# Recognition of a PaaI family thioesterase by a designed antibody Fv

The surface covered by the binder lay on a PaaI family thioesterase from Rhodobacterales and comprised a stretch of β-strands and the loops around them. The strands displayed hydrophobic and aromatic side chains among arginines, while the loops offered both charged groups and exposed backbone. Every structure was modelled, and each effect on binding reported here came from a computed assessment of the interface rather than from an experiment.

Target sequence: MDAAGLIHGETGAQNLIGWTVDVRQPDGRARLYLDVDDRHSNRHGVLHGGIQAMLLDSACGYSGSLYLDPATLPQMMSLSFTTQFLAPCGQGRVMAIGRVTGGGKRTLFIEGALFDADERLVATGTGVYRAR

Starting Fv: VH: EVQLVESGGGLIQPGGSLRLSCAASGLTLENLFMSWVRQAPGKGLEWVSVIIGGIPDIYADSVKGRFTISRDNSKNTLYLQMNSLRAEDTAVYYCARGLGRTRSWGQGTLVTVSS VL: DIQMTQSPSSLSASVGDRVTITCQASQDAVYFFNWYQQKPGKAPKLLIYDAKKLETGVPSRFSGSGSGTDFTFTISSLQPEDIATYYCQQGFQMPHTFGQGTRLEIK

A model of the two together, with the target as the first chain:
């Protein structure tokens, strides 16, 4: 965690794609940021749908961790995840944000939203997550 | 061209209520971050609230519990319901696009809270 | 809350001068650090975002820099139309906060 409270380089996938994680907002919702460039593009020149799904899934997982225990951030395992792609996502800094919508101590229902560099909603996700 | 036009300001007594409107053209408000920012006469800018899809919305502590931000997507209009108004709520109220940066500001509407 | 402190609170300069305004954040505000211009009787206008990026349509004489908690806004050659109050803002951590403003006048 750097001086601004952002998590860098925690996992191999994070190092490969290049997102950062913010878990310190007062609303208890995790945010992922990615500076989208050509490396993240599909053949149409927009952010690859698989990377969008990774951002959404990770934002949900960290939001589940925050919900359970912000001090320890317990690991979450994705049991299922569904993504809806609403609009093309261009280059620039994008943000994915998660919100726990229900569940108990072990199994959580979490939704995610992905916003493009103009802060317009471009994708959503819903998933079921389990604490390890 | 993006235009944001605020309305609904006026003179009101302490404890009263007002509803501000922000009509948008050239910009579809649905699924955008939209903010209210206020400026007391002769003072600086103060962030008031942001809407990110309706629930949960976020408010400055000074207005939490008294103000409600909302959006009517069919009218492409942002609202700020202000209840239990106090003298310190006297300001020009701007609507603007954004969360991380604020752009496409409206012209503002003046709210004066005075006995 | 992240507090934003601008210096100076007011400033007089001659046309053609280099003008520098600084802003200190009470904690690191790396992302979404912005500078706004507000002319008398007008709404604020975004000039600089993400500390150093120039908003579309803003003249190149305006620039921004900074890291950590210390941020700087510069007008390389002051023009008469630059008379305004300038605000810094962090849009990273809620609640988003503005500096108190710097009023710029021509000598």
């Amino acid at each position: 965690m750097d001086a601004a409270g952002l998590i860098h380089g925690e996992t191999g996938a994070q190092n490969l794609i290049g997102w950062t994680v913010d878990v310190r907002q007062p609303d208890g919702r995790a945010r992922l940021y990615l500076d989208v460039d050509d490396r993240h593009s599909n053949r149409h020149g927009v952010l690859h749908g698989g990377i969008q799904a990774m951002l959404l899934d990770s934002a949900c997982g960290y939001s589940g961790s925050l919900y359970l225990d912000p001090a320890t951030l317990p690991q979450m395992m994705s049991l299922s995840f569904t993504t809806q792609f609403l609009a093309p996502c261009g280059q620039g800094r994008v943000m994915a944000i998660g919100r726990v919508t229900g569940g108990g101590k072990r199994t959580l229902f979490i939704e995610g939203a992905l916003f493009d560099a103009d802060e317009r909603l471009v994708a959503t996700g819903t998933g079921v997550y389990r604490a390890r | 061209e993006v235009q944001l036009v605020e309305s609904g300001g006026g003179l009101i007594q302490p404890g009263g209520s007002l509803r501000l409107s922000c009509a948008a053209s050239g910009l579809t408000l649905e699924n955008l971050f939209m903010s209210w920012v206020r400026q007391a006469p002769g003072k600086g800018l103060e962030w008031v609230s942001v809407i990110i899809g309706g629930i949960p919305d976020i408010y400055a502590d000074s207005v939490k519990g008294r103000f409600t931000i909302s959006r009517d997507n069919s009218k492409n209009t942002l609202y700020l319901q202000m209840n239990s108004l106090r003298a310190e709520d006297t300001a020009v109220y701007y609507c603007a696009r954004g969360l991380g940066r604020t752009r496409s500001w409206g012209q503002g509407t003046l709210v004066t809270v005075s006995s | 809350d992240i507090q934003m402190t601008q210096s100076p609170s007011s400033l007089s300069a001659s046309v053609g001068d280099r003008v520098t305004i600084t802003c200190q954040a009470s904690q690191d505000a790396v992302y979404f650090f912005n500078w706004y211009q507000q002319k008398p009787g007008k709404a604020p206008k975004l000039l600089i975002y993400d500390a150093k990026k120039l908003e579309t349509g803003v003249p190149s004489r305006f620039s921004g820099s900074g890291s950590g908690t210390d941020f700087t806004f510069t007008i390389s050659s002051l023009q008469p139309e630059d008379i305004a109050t300038y605000y810094c803002q962090q849009g990273f951590q809620m609640p988003h906060t503005f500096g108190q403003g710097t009023r710029l006048e021509i000598k």

Residues were numbered sequentially along each chain, not by an antibody scheme. Binder residues carry the prefix HC (heavy chain) or LC (light chain), and all others belong to the target. A script chose the mutations and applied them to the parent sequence, meaning the best design found up to that point.

In the starting model, CDR-H1 and CDR-H3 met the target loop from Asp118 to Leu121, and HC Phe33 also reached Met95 and Phe115 on the strands. CDR-L1 laid aromatic rings against target Tyr33 and Arg93, LC Asp50 paired with that arginine, and CDR-L3 made backbone hydrogen bonds to Gln25.

## The CDR3 loops and CDR-H2

The first candidate carried HC G98R, and its predicted affinity decreased sharply relative to the parent sequence. HC Gly98, in CDR-H3, had only grazed target Glu119, and the arginine variant could not be placed reliably on the target. With no new contacts to examine, it could only be inferred that the loop needed the small size or backbone freedom of glycine. The mutation was discarded.

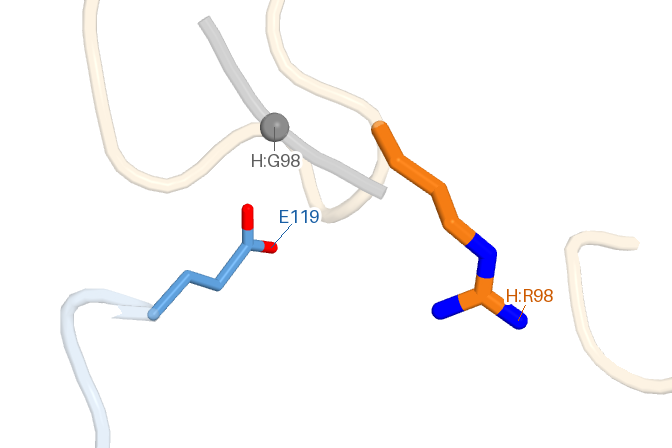
HC G98R beside target Glu119, with the old side chain in gray, the new one in orange and the target residue in blue. Only one of the repeated predictions is pictured each time, with dashes for its possible hydrogen bonds; a bond that most other predictions lack is treated as absent in the text.

Seemingly, the affinity of the LC M94Y variant, as computed, was far lower than that of the parent sequence. LC Met94 had made one of the CDR-L3 backbone hydrogen bonds to target Gln25, whereas the tyrosine variant yielded no dependable model of the complex. A broad, rigid ring may not have fitted where the flexible methionine did, and methionine was retained.

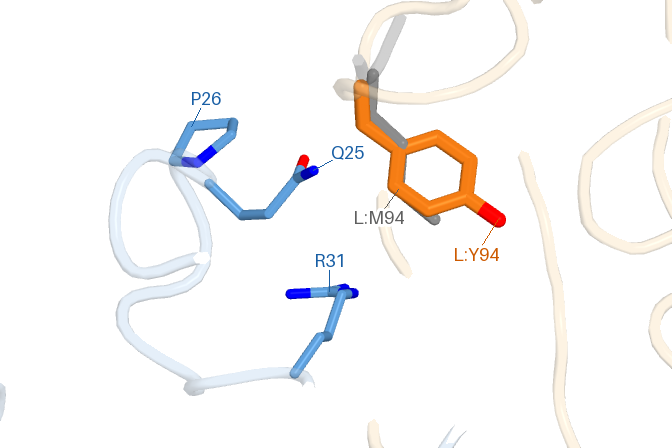
LC M94Y with target Gln25, Pro26 and Arg31.

The HC I52L variant was predicted to bind about as strongly as the parent sequence. Isoleucine and leucine at this CDR-H2 position both made only glancing contact with target Phe115. Moving the branch point preserved size and hydrophobicity, which probably explained the neutral result, and the parent sequence stood.

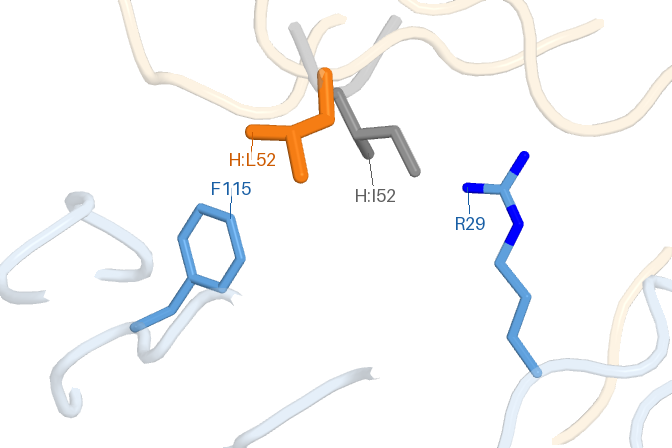
HC I52L with target Arg29 and Phe115.

Variant LC Q93R behaved in the model as an improved binder. LC Gln93 had merely brushed target Arg24 and Gln25. The arginine lay against both and against Asp22, formed a salt bridge with Asp22 and donated a hydrogen bond to the backbone of Ala4. Its long stem and charged guanidinium tip apparently let an underused CDR-L3 position link a strand carboxylate to the target's N-terminal segment. This candidate became the parent sequence.

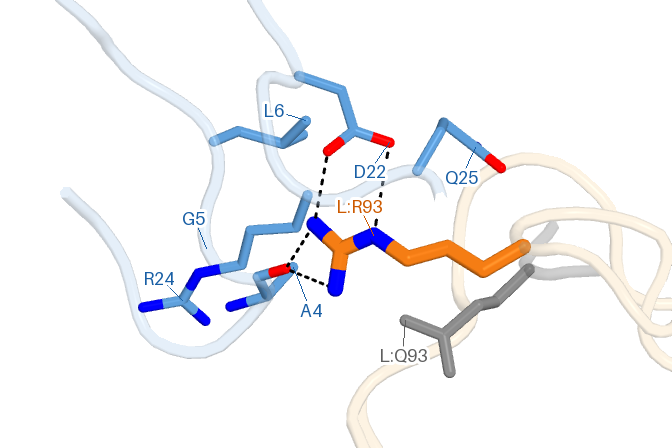
LC Q93R among target Ala4, Asp22, Arg24 and Gln25.

The next candidate combined HC L99V + LC D28L + LC F92E + LC R93K, and its computed affinity decreased relative to the parent sequence. LC Lys93 kept the positive charge but lost the bonds to target Asp22 and Ala4. LC Glu92 gained a salt bridge with Arg24 and preserved the backbone bond to Gln25, but gave up the phenylalanine's contact with Leu6. LC Leu28 touched Ala4 but no longer Ala3, and HC Val99 maintained the backbone bond to Glu119. Loss of the arginine's contacts was a plausible cause, although it was not isolated. The set was rejected.

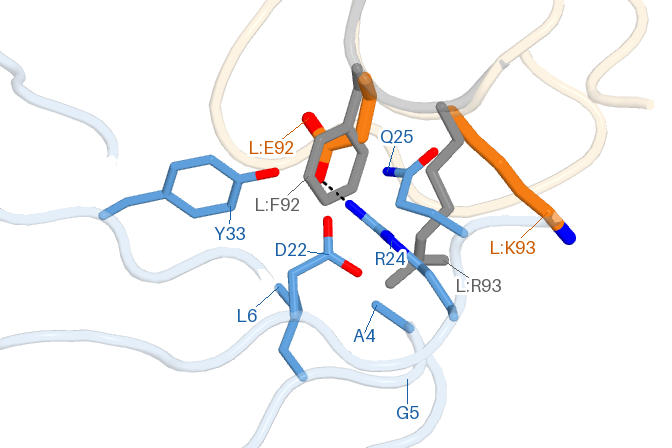
LC F92E + LC R93K with target Ala4, Leu6, Asp22, Arg24 and Gln25.

## The heavy chain against the Asp118 loop and nearby strands

The predicted affinity of the HC R103K variant seemed the same as that of the parent sequence. Lysine reproduced the salt bridge from CDR-H3 to target Asp118, although LC Arg93 eased away from Gln25 elsewhere. The guanidinium group thus appeared to offer no special advantage at this heavy-chain position, and the parent sequence was unchanged.

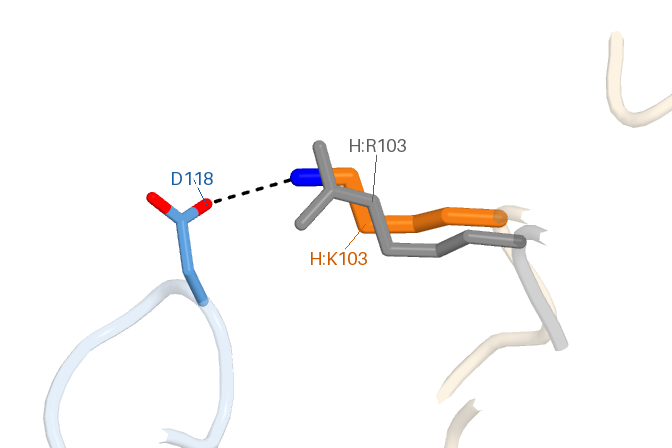
HC R103K beside target Asp118.

According to the model, the HC N31D + HC F33I + HC I58V + HC L99V variant probably bound more strongly than the parent sequence. Where HC Asn31 had rested on target Leu121, the aspartate made a backbone-to-backbone hydrogen bond, one also seen in the starting model. HC Ile33 kept the contact with Phe115 but relinquished Met95 and Glu119. HC Val58 remained at the fringe of Asp27, and HC Val99 kept the backbone bond to Glu119.

Elsewhere, HC Ile52 gained contact with target Ile97 and HC Ile55 with target Arg99, while HC Asp57 drew near the like-charged Asp27. A smaller residue at HC position 33 may have let CDR-H2 settle against the strands, but no single mutation could be credited. All four were carried into the new parent sequence.

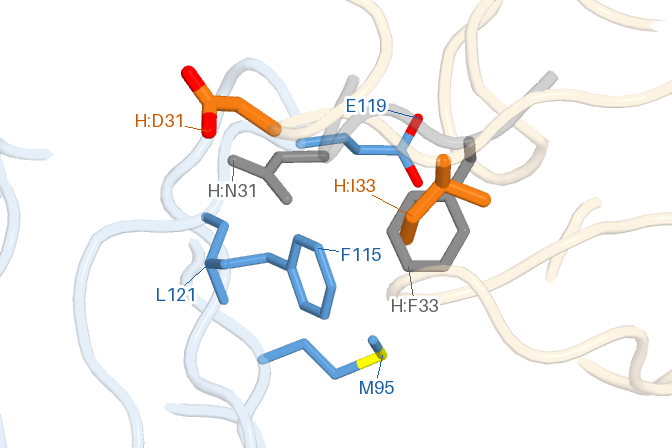
HC N31D + HC F33I with target Met95, Phe115, Glu119 and Leu121.

Variant HC L32A + HC I52F + HC R97L + HC R103L was modelled as a compromised binder. HC Ala32 was too short to keep the leucine's close contact with target Arg120, and HC Phe52 exchanged Phe115 for Met95 while retaining Ile97. HC Leu97 lost the hydrogen bond to the Asp118 backbone, and HC Leu103 leaned on Asp118 with no salt bridge. HC Ile55 and HC Pro56 picked up contacts with Arg29, but HC Asp57 lost its salt bridge with target Arg31. The polar losses may together have outweighed the gains, and the candidate was dropped.

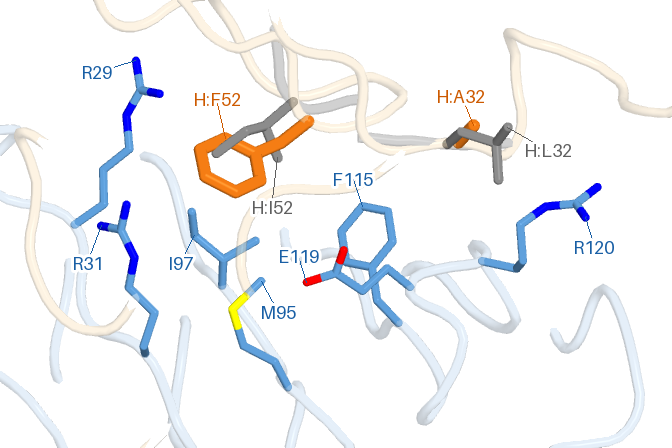
HC I52F + HC L32A with target Met95, Ile97, Phe115, Glu119 and Arg120.

With HC L32Y on the binder, predicted affinity roughly matched that of the parent sequence. Tyrosine lay against target Arg120 as leucine had, suggesting that either a ring or a sizeable aliphatic group could cover that side chain. HC Ile33 gained a backbone bond with Glu119, while HC Arg97 lost both its bond to Asp118 and its unfavorable proximity to Arg120. These shifts may have offset one another, and leucine was kept.

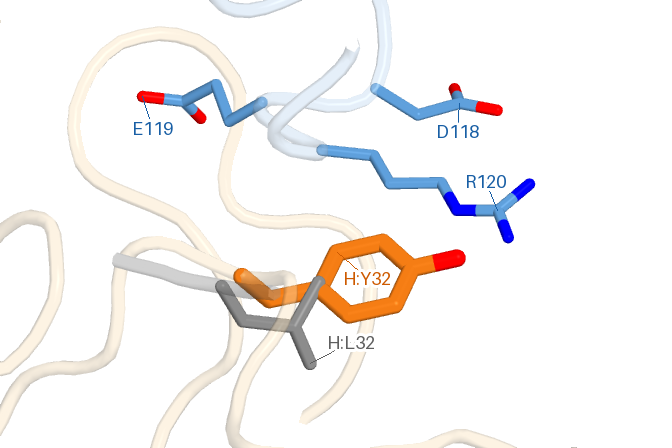
HC L32Y with target Asp118, Glu119 and Arg120.

## The light chain around target Arg93 and Gln25

The computed affinity of the LC D50W variant appeared lower than that of the parent sequence. The CDR-L2 aspartate had formed a salt bridge with target Arg93, whereas tryptophan simply lay against it. LC Tyr31 also lost its hydrogen bond to Thr20 and its contact with Tyr33, and LC Val30 left Leu6, though new contacts arose with Ala4 and Asp118. An indole can interact well with arginine, but here it seemed a poor exchange for the charge pair and may have displaced CDR-L1. Aspartate was retained.

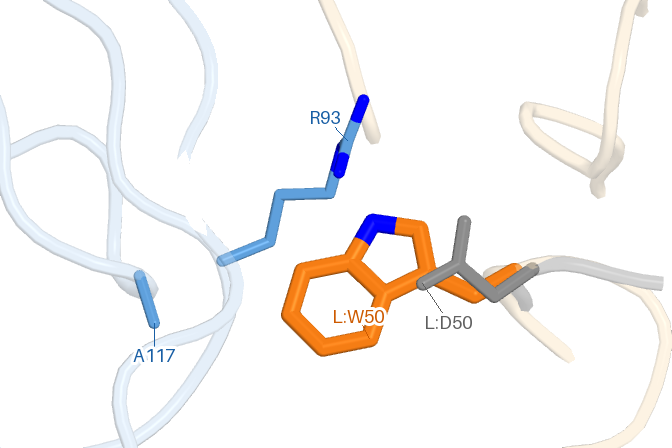
LC D50W with target Arg93 and Ala117.

The HC L32N + HC R103S + LC Y31F + LC F32L variant was expected to bind far less strongly than the parent sequence. LC Phe31 still met target Tyr33 and Arg93, but had no hydroxyl for Thr20 and no longer reached Leu6. LC Leu32 lost Tyr33 and scarcely reached Arg93. HC Asn32 only skimmed Glu119 and Arg120, and HC Ser103 had no lasting contact in place of the Asp118 salt bridge. Loosening both chains at once probably accounted for the size of the loss, although the share of each mutation was unknown. None was kept.

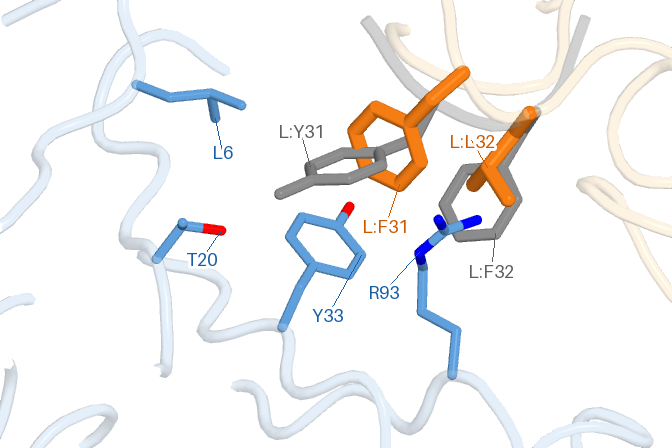
LC Y31F + LC F32L with target Leu6, Thr20, Tyr33 and Arg93.

Variant LC M94I behaved computationally as a binder equivalent to the parent sequence. Isoleucine preserved the backbone bond to target Gln25 and the contact with Pro26, and also touched Asp27, while CDR-H2 traded some contacts for others. Taken with the tyrosine result, this suggested a site that accommodated a medium-sized aliphatic group more readily than a large ring. Methionine stayed in the parent sequence.

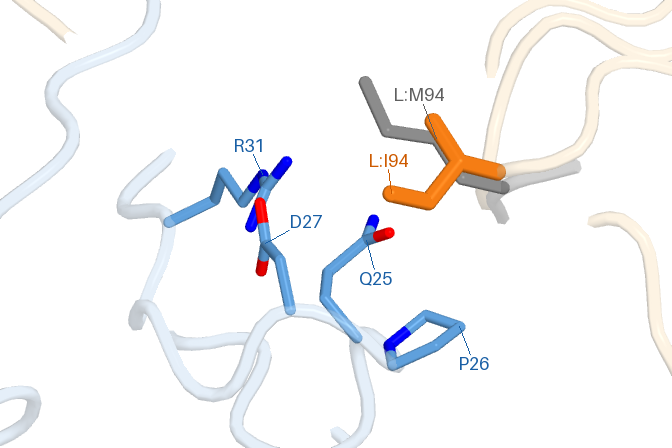
LC M94I with target Gln25, Pro26, Asp27 and Arg31.

## CDR-H2 on the strands and CDR-H3 at the acidic loop

The combination HC I55Y + HC D57E + LC V30L + LC F32P decreased predicted affinity relative to the parent sequence. HC Tyr55 extended beyond target Arg99 to Arg29, Glu111 and Ala113 and hydrogen-bonded to the Gly112 backbone, and LC Leu30 added Ala4 to its contact with Leu6. However, HC Glu57 disengaged from the target, forfeiting the salt bridge with Arg31. LC Pro32 lost the ring's hold on Tyr33 and Arg93, and LC Tyr31 parted from Thr20 and Tyr33. The added contacts apparently did not repay these losses, and the candidate was set aside.

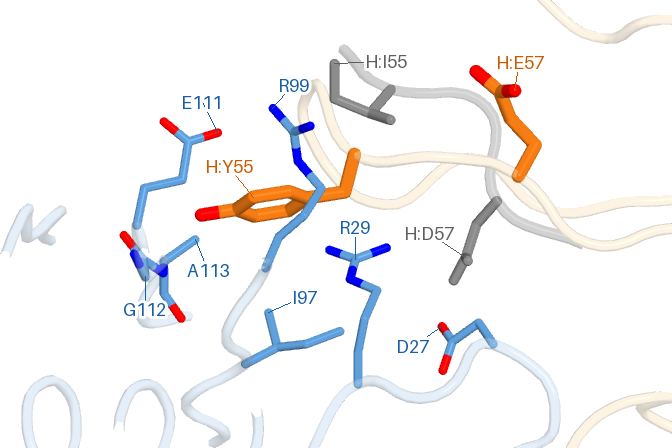
HC I55Y + HC D57E with target Asp27, Arg29, Arg99, Glu111, Gly112 and Ala113.

For HC L32F + HC I52R + HC R101F + LC D28E, modelled affinity seemed lower than that of the parent sequence. HC Arg52 gave up hydrophobic contact with target Ile97 and Phe115 and brought a positive charge close to Arg29 and Arg31. HC Phe101 lost the arginine's salt bridge with Asp118 and only skirted Ala117 and Glu119. HC Phe32 still covered Arg120, and LC Glu28 remained peripheral to Ala4. Charge repulsion and the lost ion pair were the likeliest causes, though neither was tested alone. The parent sequence was retained.

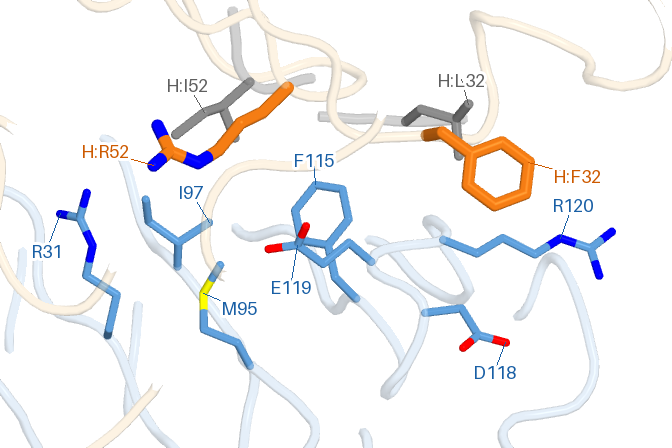
HC I52R + HC L32F with target Arg31, Ile97, Phe115 and Arg120.

The HC R103I variant was predicted to bind about as strongly as the parent sequence. Isoleucine replaced the salt bridge to target Asp118 with van der Waals contact against Asp118 and Glu119, and HC Arg101 gained a hydrogen bond to the Ala117 backbone. The charge at HC position 103 therefore appeared dispensable, perhaps because HC Arg101 also served this acidic loop. The mutation was not adopted.

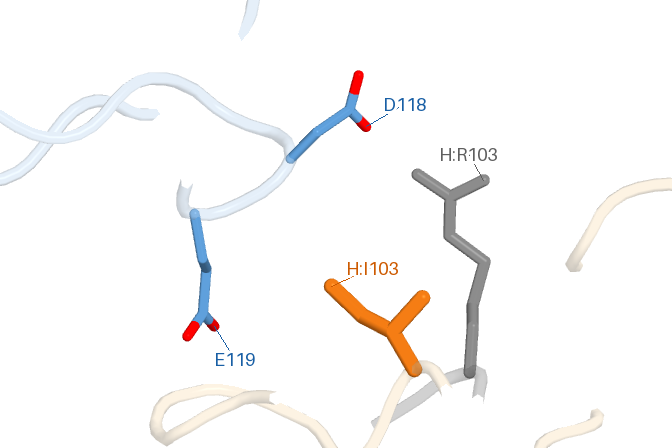
HC R103I with target Asp118 and Glu119.

Variant HC G98N behaved in the prediction as a poorer binder than the parent sequence. Like glycine, asparagine made only marginal contact with target Glu119, so the local contacts did not explain the result. Farther away, HC Asp57 lost its salt bridge with Arg31 as HC Ile55 and HC Pro56 engaged Arg29. Together with the larger penalty for arginine, this suggested that a side chain here disturbed the arrangement of the heavy-chain loops. Glycine was kept.

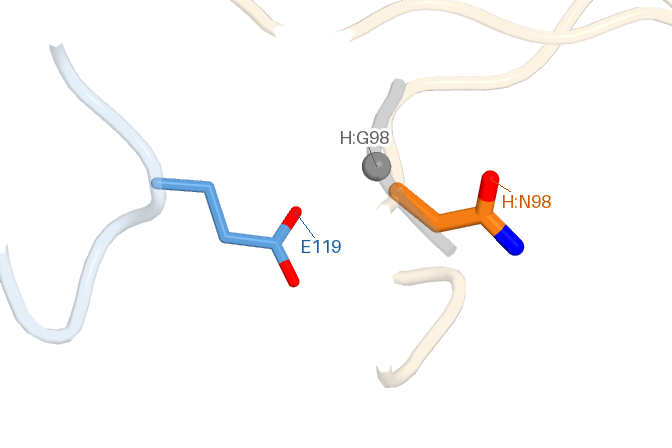
HC G98N beside target Glu119.

## The interface as a whole

The best design carried HC N31D + HC F33I + HC I58V + HC L99V + LC Q93R. It was predicted to bind far better than the starting Fv, and its interface was modelled with confidence.

Final Fv: VH: EVQLVESGGGLIQPGGSLRLSCAASGLTLEDLIMSWVRQAPGKGLEWVSVIIGGIPDVYADSVKGRFTISRDNSKNTLYLQMNSLRAEDTAVYYCARGVGRTRSWGQGTLVTVSS VL: DIQMTQSPSSLSASVGDRVTITCQASQDAVYFFNWYQQKPGKAPKLLIYDAKKLETGVPSRFSGSGSGTDFTFTISSLQPEDIATYYCQQGFRMPHTFGQGTRLEIK

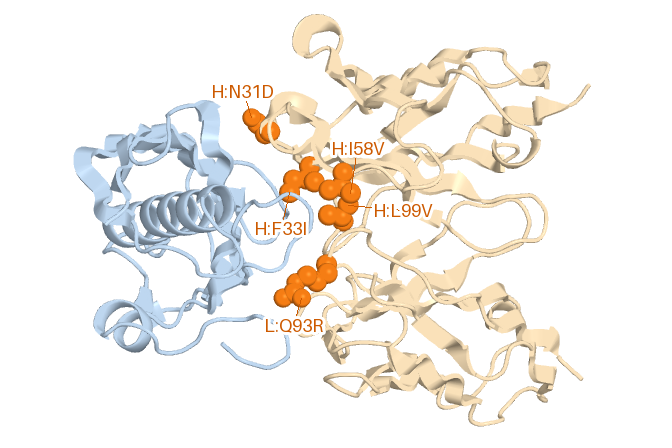
The final complex, with the target in pale blue, the binder in pale orange and the side chains that differ from the start as orange spheres.

On the light chain, the predictions favored arginine at LC position 93, bridging target Asp22 and the Ala4 backbone, which was the only gain traced to a single mutation. They also favored LC Asp50 opposite target Arg93. Evidence from combined mutations supported aromatic rings at LC Tyr31 and LC Phe32 against target Tyr33 and Arg93, with the tyrosine hydroxyl available to Thr20. LC position 94 accepted methionine or isoleucine while its backbone bonded to Gln25.

On the heavy chain, the predictions favored glycine at HC position 98, an aliphatic residue at HC position 52 near target Ile97 and Phe115, and a substantial side chain such as leucine or tyrosine at HC position 32 over Arg120. HC Asp31, HC Ile33, HC Val58 and HC Val99 were supported only as a group. The preferred model also paired HC Asp57 with target Arg31 and held the Asp118 loop through CDR-H3 backbone bonds and arginines, although HC position 103 tolerated lysine or isoleucine.

The changes to avoid, by these predictions, were added bulk at HC position 98, a large ring at LC positions 50 or 94 and, less certainly, a positive charge at HC position 52 or the removal of the CDR-L1 aromatic contacts.